# Tuning a minibinder against a Vagococcus DUF2922 protein

The target is a DUF2922 domain-containing protein from Vagococcus.

Target sequence: MYESISKKLQLIFVNGAGSSNTISPRLFREELTSPEVQSWMDRFCELGLFYSTDKQMPLYTEKKAARIVETKTTEIFNVSKDGDSPELG

Starting binder sequence: DNAFINMAEFYSSAESASDFEAHILLIMLSQAQALYKIDKKQAKKNLKKIKKIAKELLKETKDPKDKKALKKLIRKIQKMIDKIDKEQ

This is the structural model for those sequences.
Amino acid sequence: MYESISKKLQLIFVNGAGSSNTISPRLFREELTSPEVQSWMDRFCELGLFYSTDKQMPLYTEKKAARIVETKTTEIFNVSKDGDSPELG
Amino acid sequence: DNAFINMAEFYSSAESASDFEAHILLIMLSQAQALYKIDKKQAKKNLKKIKKIAKELLKETKDPKDKKALKKLIRKIQKMIDKIDKEQ
């Protein structure tokens, strides 16, 4: 049995249409504090960037949330990795 | 063939490239480059703000390798600003 854990940081913003746009930095430290993250998200919004084919809708108008998503995978078996597994016969 | 900042090159140069701040800065620059194709005046404004943020990050950066990478990045941002000024 194999077990793995992965962590992803999600920075969630509101766009001009009221929907969510998410940025997931590949690299981050776990001791990030709420004030640090909020400050950088506010700076991102203040740039006023348009990232839409319409050019008229802002993609990052306000910060909405930031979270670390942890995914735990418990692999019961995997034929490709269990090549040395016992076989019948 | 243009003044676009090479993201992979910057990442390879920073030893503590696990830092959240460096990745956010690179995302900001990528968007400023995309904006340059649409609105050079606004891209210049954004590049100036990003340059200020990068200088603030440089003041807090202790690792010599990361400092060197940030100084290179700041120079490239300035070159992009200068390029826009010459085109206008």

All structures and effects described here come from a computer model's assessment of the interface, not from measurement.

## 1. Tyr11Glu/Ile24Met/Ile38Arg

What happens when the starting binder takes Tyr11Glu in helix 1 together with Ile24Met/Ile38Arg in helix 2?

Result: Predicted affinity increases greatly, and this design becomes the running best. Glu11 trades the tyrosine's contact with target Leu27 for a salt bridge to target Arg26. Where Ile24 meets only target Trp40, the longer Met24 also reaches Leu11 and Phe44. Arg38 merely grazes target Thr53. The charge pair and wider hydrophobic contact are both plausible causes, but neither is isolated.

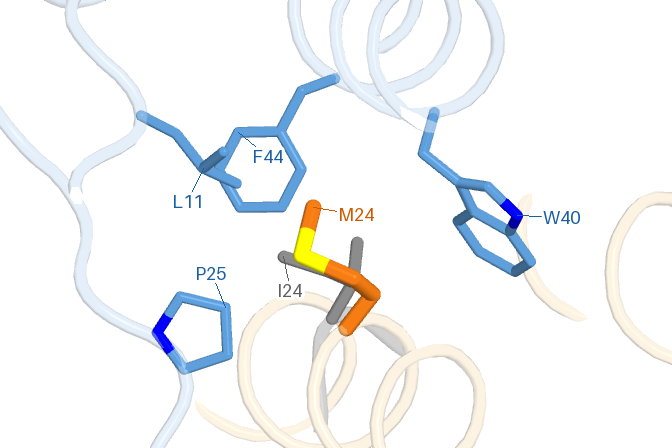
Ile24Met, with the old side chain gray, the new one orange, and target Leu11, Pro25, Trp40 and Phe44 blue. The close-ups each come from a single predicted structure, whose polar contacts are dashed; the text goes by what most predictions agree on, which may be fewer bonds.

## 2. Asn46Leu/Glu56Asp

How does helix 3 respond to Asn46Leu/Glu56Asp, which adds a hydrophobic side chain and shortens an acidic one?

Result: Predicted affinity is about unchanged, so the running best stays. Leu46 rests against target Leu47 and Leu49, which the asparagine only brushes, while Asp56 loses the salt bridge to target Arg43. The effects may cancel, or both may be small.

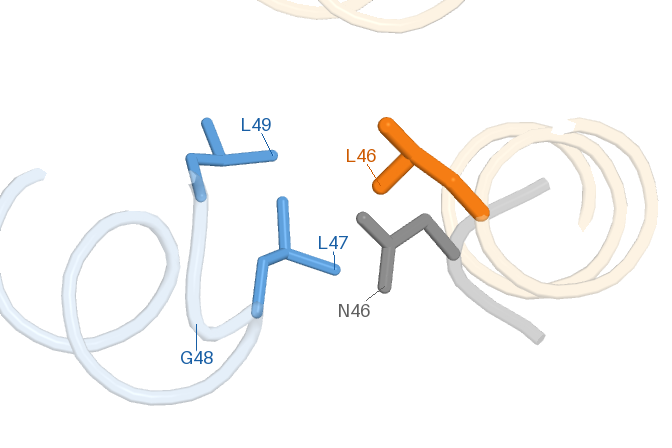
Asn46Leu beside target Leu47, Gly48 and Leu49.

## 3. Met28Ile

What does the branched side chain of Met28Ile do in helix 2?

Result: Predicted affinity decreases. Ile28 keeps target Phe44 and Leu47 and gains Phe50, but lets go of Trp40 and Leu49. Methionine's length and flexibility probably span this hydrophobic patch better.

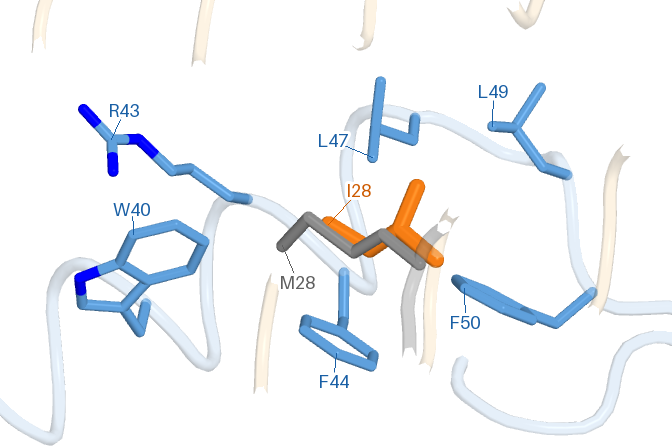
Met28Ile among target Trp40, Phe44, Leu47, Leu49 and Phe50.

## 4. Ser18Glu/Glu21Gln

What if Ser18Glu/Glu21Gln moves a negative charge from helix 2 into the preceding loop?

Result: There is a large decrease in predicted affinity. Gln21 replaces a like-charge encounter with target Glu36 by a hydrogen bond, but gives up the salt bridge to target Arg29. Glu18 bonds to that arginine only backbone to backbone. The lost bridge may outweigh the gains, though neither replacement is tested alone.

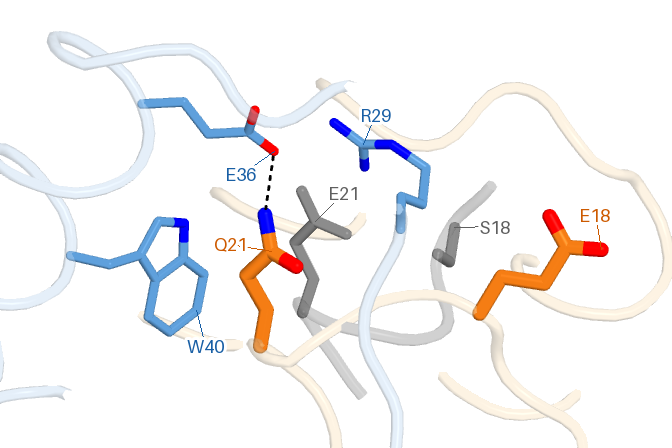
Ser18Glu/Glu21Gln with target Arg29, Glu36 and Trp40.

## 5. Ala17Pro/Phe20Leu/Met28Lys

How does the binder fare with Ala17Pro/Phe20Leu/Met28Lys, spanning the loop and helix 2?

Result: Predicted affinity decreases sharply. The binder cannot be placed reliably, so its new contacts are unknown. In the running best, Phe20 sits among target Leu9, Pro25, Phe28, Leu32 and Trp40. Shrinking it, burying a lysine at binder position 28 or stiffening the loop could each be costly.

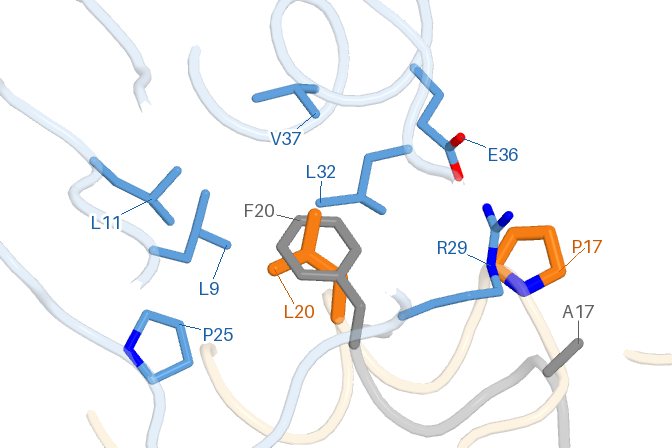
Ala17Pro/Phe20Leu with target Leu9, Pro25, Arg29, Leu32 and their neighbours.

## 6. Asn46Arg/Ile50Leu

What follows from Asn46Arg/Ile50Leu in helix 3?

Result: The pair decreases predicted affinity. Arg46 lies against target Gly48 and Leu49, more closely than the asparagine, and hydrogen-bonds to the glycine's backbone. Leu50, like the isoleucine, only skims target Leu47. These contacts do not explain the decline.

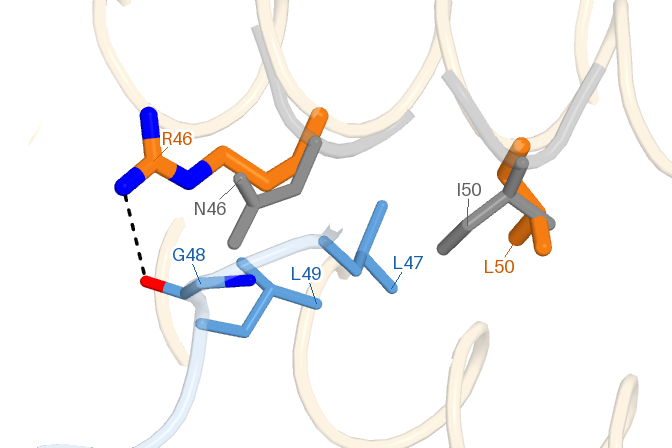
Asn46Arg/Ile50Leu near target Leu47, Gly48 and Leu49.

## 7. Met28Arg/Lys49Phe

What happens when Met28Arg/Lys49Phe adds a positive charge to helix 2 and swaps one in helix 3 for a ring?

Result: Predicted affinity decreases greatly, and the model finds no dependable arrangement of the complex. Both original residues touch target Leu47. Like lysine earlier, Arg28 would bring charge to a hydrophobic patch, making it a likely but unproven cause.

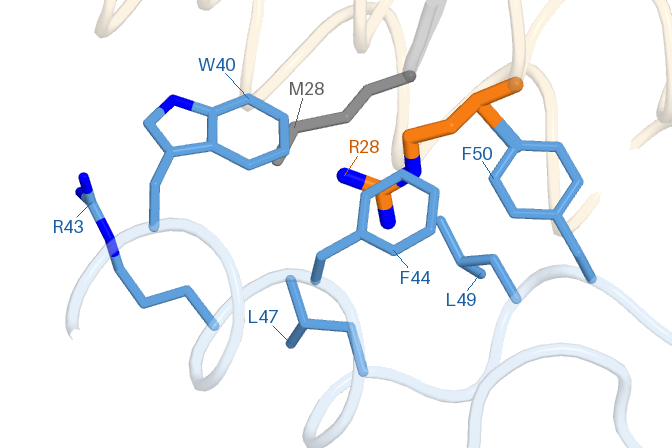
Met28Arg with target Trp40, Arg43, Phe44, Leu47 and nearby residues.

## 8. Leu57Val

What is the effect of trimming a helix 3 side chain with Leu57Val?

Result: Predicted affinity holds about level, and the replacement is not kept. Both side chains reach target Trp40, which suggests some tolerance for size here.

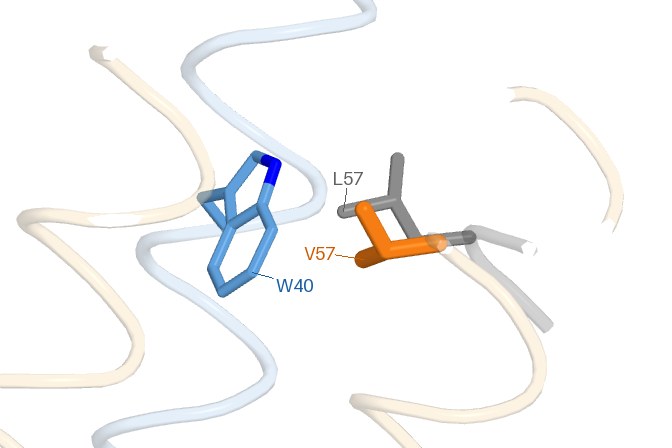
Leu57Val next to target Trp40.

## 9. Met24Trp/Met28Ile

How does exchanging both methionines of helix 2, Met24Trp/Met28Ile, turn out?

Result: A large decrease in predicted affinity follows, leaving the binder's position uncertain. Met28Ile alone costs less, so Trp24 probably adds harm. Its rigid rings may not fit where methionine threads between target Leu11, Trp40 and Phe44.

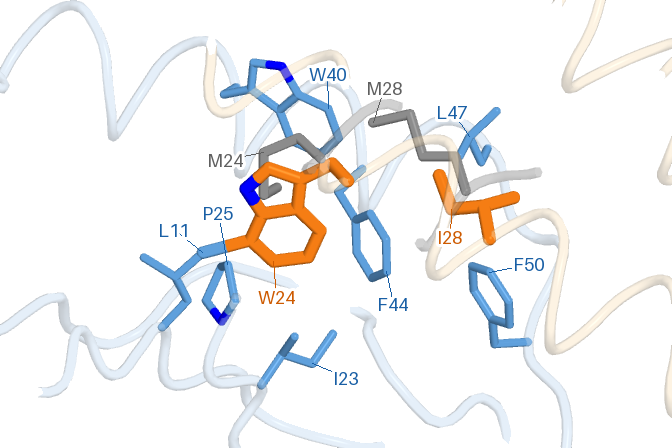
Met24Trp/Met28Ile with target Leu11, Trp40, Phe44, Leu47 and their neighbours.

## 10. Phe20Trp

What does a larger aromatic side chain, Phe20Trp, bring to helix 2?

Result: Predicted affinity decreases steeply. Trp20 keeps the phenylalanine's partners and adds target Leu11, Val37 and a backbone hydrogen bond to Leu27, while binder Ile27 loses target Phe44. The bigger ring may shift the helix, since the added contacts alone would suggest a gain.

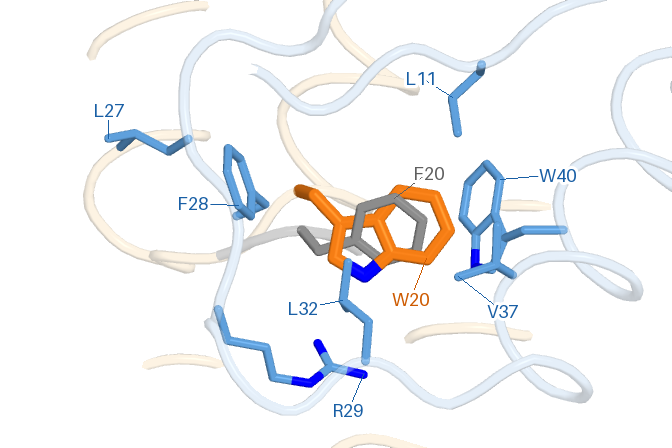
Phe20Trp amid target residues including Leu11, Leu27, Phe28, Val37 and Trp40.

## 11. Met28Ile/Gln31Tyr

What comes of Met28Ile/Gln31Tyr, two replacements a helical turn apart?

Result: Together they greatly decrease predicted affinity. Ile28 again loses target Trp40 and Leu49. Tyr31 keeps target Phe50 but exchanges Leu49 for Leu59, and binder Asp19 loses its salt bridge to target Arg29. The drop exceeds that of Met28Ile alone, suggesting that the tyrosine contributes.

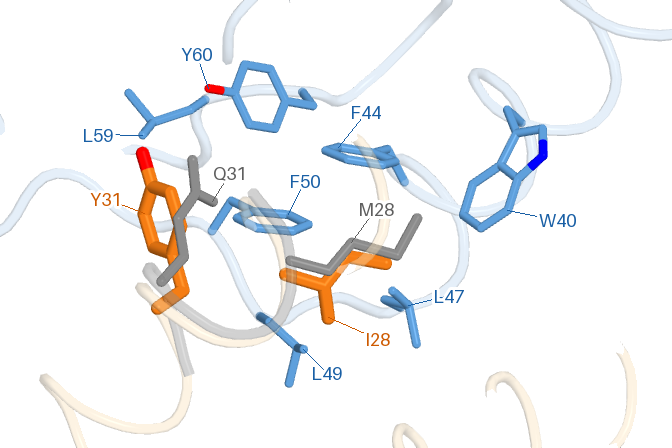
Met28Ile/Gln31Tyr with target Trp40, Leu49, Phe50, Leu59 and nearby residues.

## 12. Gln31Tyr/Ile53Tyr

What if Gln31Tyr/Ile53Tyr gives helices 2 and 3 a tyrosine each?

Result: Predicted affinity decreases by a wide margin. Tyr31 adds a hydrogen bond to the backbone of target Tyr51. Tyr53 forms one with target Trp40 but sacrifices the isoleucine's packing against Trp40, Arg43 and Leu47. Binder Asp19 also loses its salt bridge. The new hydrogen bonds apparently do not repay these losses.

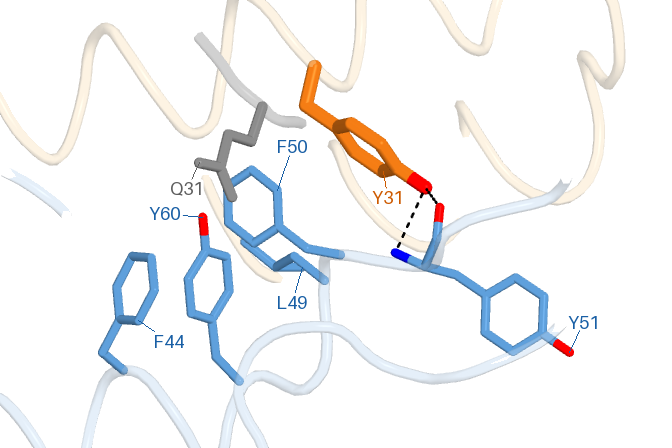
Gln31Tyr beside target Phe44, Leu49, Phe50, Tyr51 and Tyr60.

## 13. Glu21Met/Gln31Met

How does making helix 2 more hydrophobic with Glu21Met/Gln31Met affect the design?

Result: Predicted affinity decreases strongly, with no trustworthy placement of the binder. Met21 cannot form the salt bridge to target Arg29, echoing Glu21Gln, although Met31 may share responsibility.

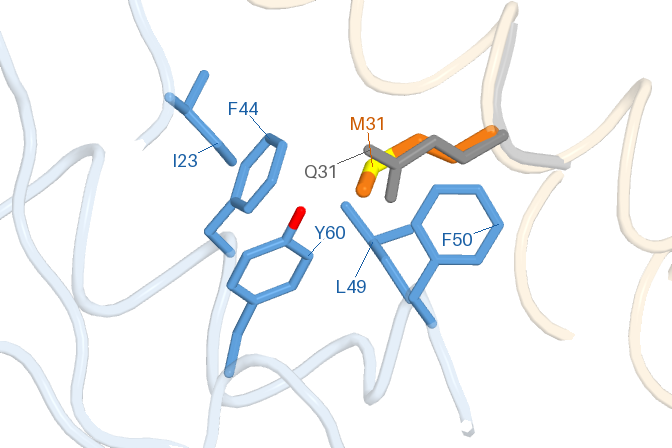
Gln31Met, laid onto the earlier design's pose, with target Ile23, Phe44, Leu49, Phe50 and Tyr60.

## 14. Gln31Gly

What happens when Gln31Gly removes that side chain entirely?

Result: Predicted affinity increases, and Gly31 joins the running best. The glutamine presses against target Leu49 and Phe50, whereas glycine hardly reaches them. Glycine usually destabilizes helices, so relief of crowding against this target loop may be what pays. That would fit the poor showing of designs with tyrosine or methionine here.

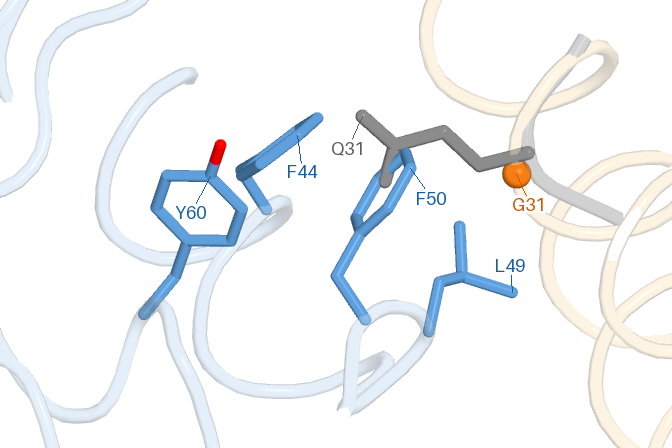
Gln31Gly facing target Phe44, Leu49, Phe50 and Tyr60.

## 15. Asn46Ala/Ile53Phe

What does Asn46Ala/Ile53Phe do by shrinking one helix 3 side chain and enlarging another?

Result: The pair increases predicted affinity and is carried forward. Ala46 loosens the contact with target Leu49. In the Gly31 design Ile53 meets target Trp40 and Arg43, and Phe53 covers Leu47 as well. A ring without tyrosine's hydroxyl may suit this largely nonpolar surface, but the gain belongs to the two replacements together.

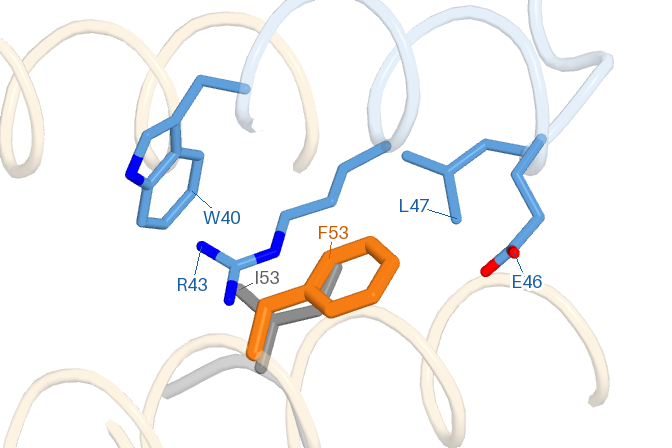
Ile53Phe with target Trp40, Arg43, Glu46 and Leu47.

## 16. Asp19Ile/Ile27Trp

How does the running best respond to Asp19Ile/Ile27Trp in helix 2?

Result: Predicted affinity decreases. Ile19 still touches target Leu27 and Phe28 but loses both the salt bridge to Arg29 and the hydrogen bond to its backbone. Trp27 adds target Ser24 to Ile23, Pro25 and Phe44. Either the lost polar bonds or the extra bulk could be responsible.

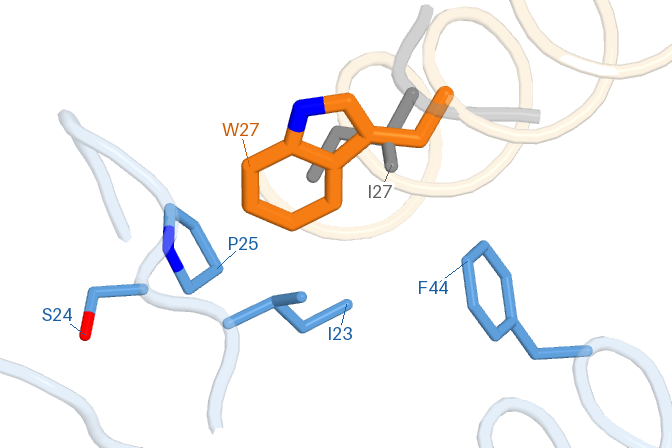
Ile27Trp near target Ile23, Ser24, Pro25 and Phe44.

## 17. Gln42Lys

What does the added positive charge of Gln42Lys do in helix 3?

Result: Predicted affinity stays much the same, and the running best stands. Neither side chain makes lasting contact with the target, which probably explains the indifference.

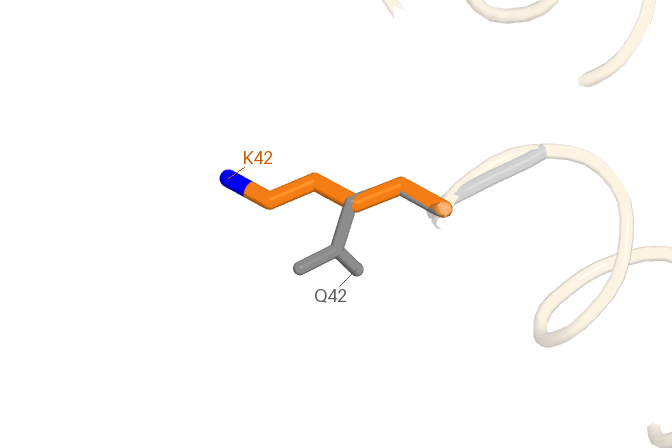
Gln42Lys, with no target residue close enough to draw.

## The overall best and what the target wants

The best design comes from trial 15 and carries Tyr11Glu/Ile24Met/Gln31Gly/Ile38Arg/Asn46Ala/Ile53Phe. Its interface is confidently modelled, and its predicted affinity is far above that of the start.

Final binder sequence: DNAFINMAEFESSAESASDFEAHMLLIMLSGAQALYKRDKKQAKKALKKIKKFAKELLKETKDPKDKKALKKLIRKIQKMIDKIDKEQ

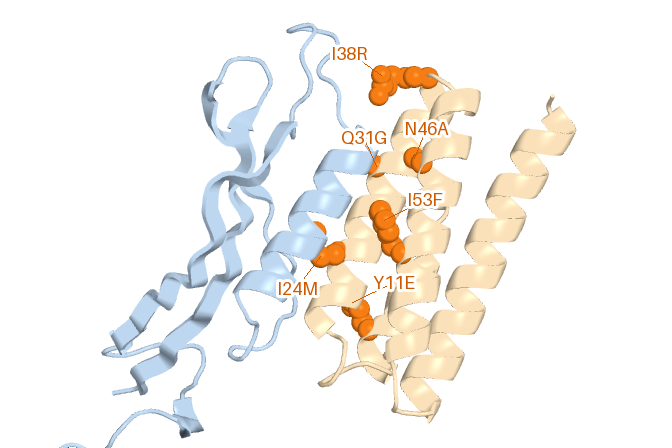
The final complex, with the target pale blue, the binder pale orange and side chains that differ from the start as orange spheres.

The predictions favor a hydrophobic face on binder helix 2, made of Phe20, Met24, Ile27 and Met28, covering the patch around target Trp40 and Phe44. Shape matters: phenylalanine is preferred to tryptophan at 20, flexible methionines suit 24 and 28, and glycine does best among the residues tried at 31. From helix 3, Phe53, introduced alongside Ala46, covers target Trp40, Arg43 and Leu47.

Around this core, the favored designs set acidic side chains against target arginines: binder Glu11 with Arg26, and binder Asp19 and Glu21 with Arg29. The bridge from binder Glu56 to target Arg43 looks more dispensable.

The predictions argue against tryptophan at binder position 20 and isoleucine at 28. On the weaker evidence of combined replacements, they also disfavor bulk at 24 or 31, positive charge at 28, and removing the acids at 19 or 21.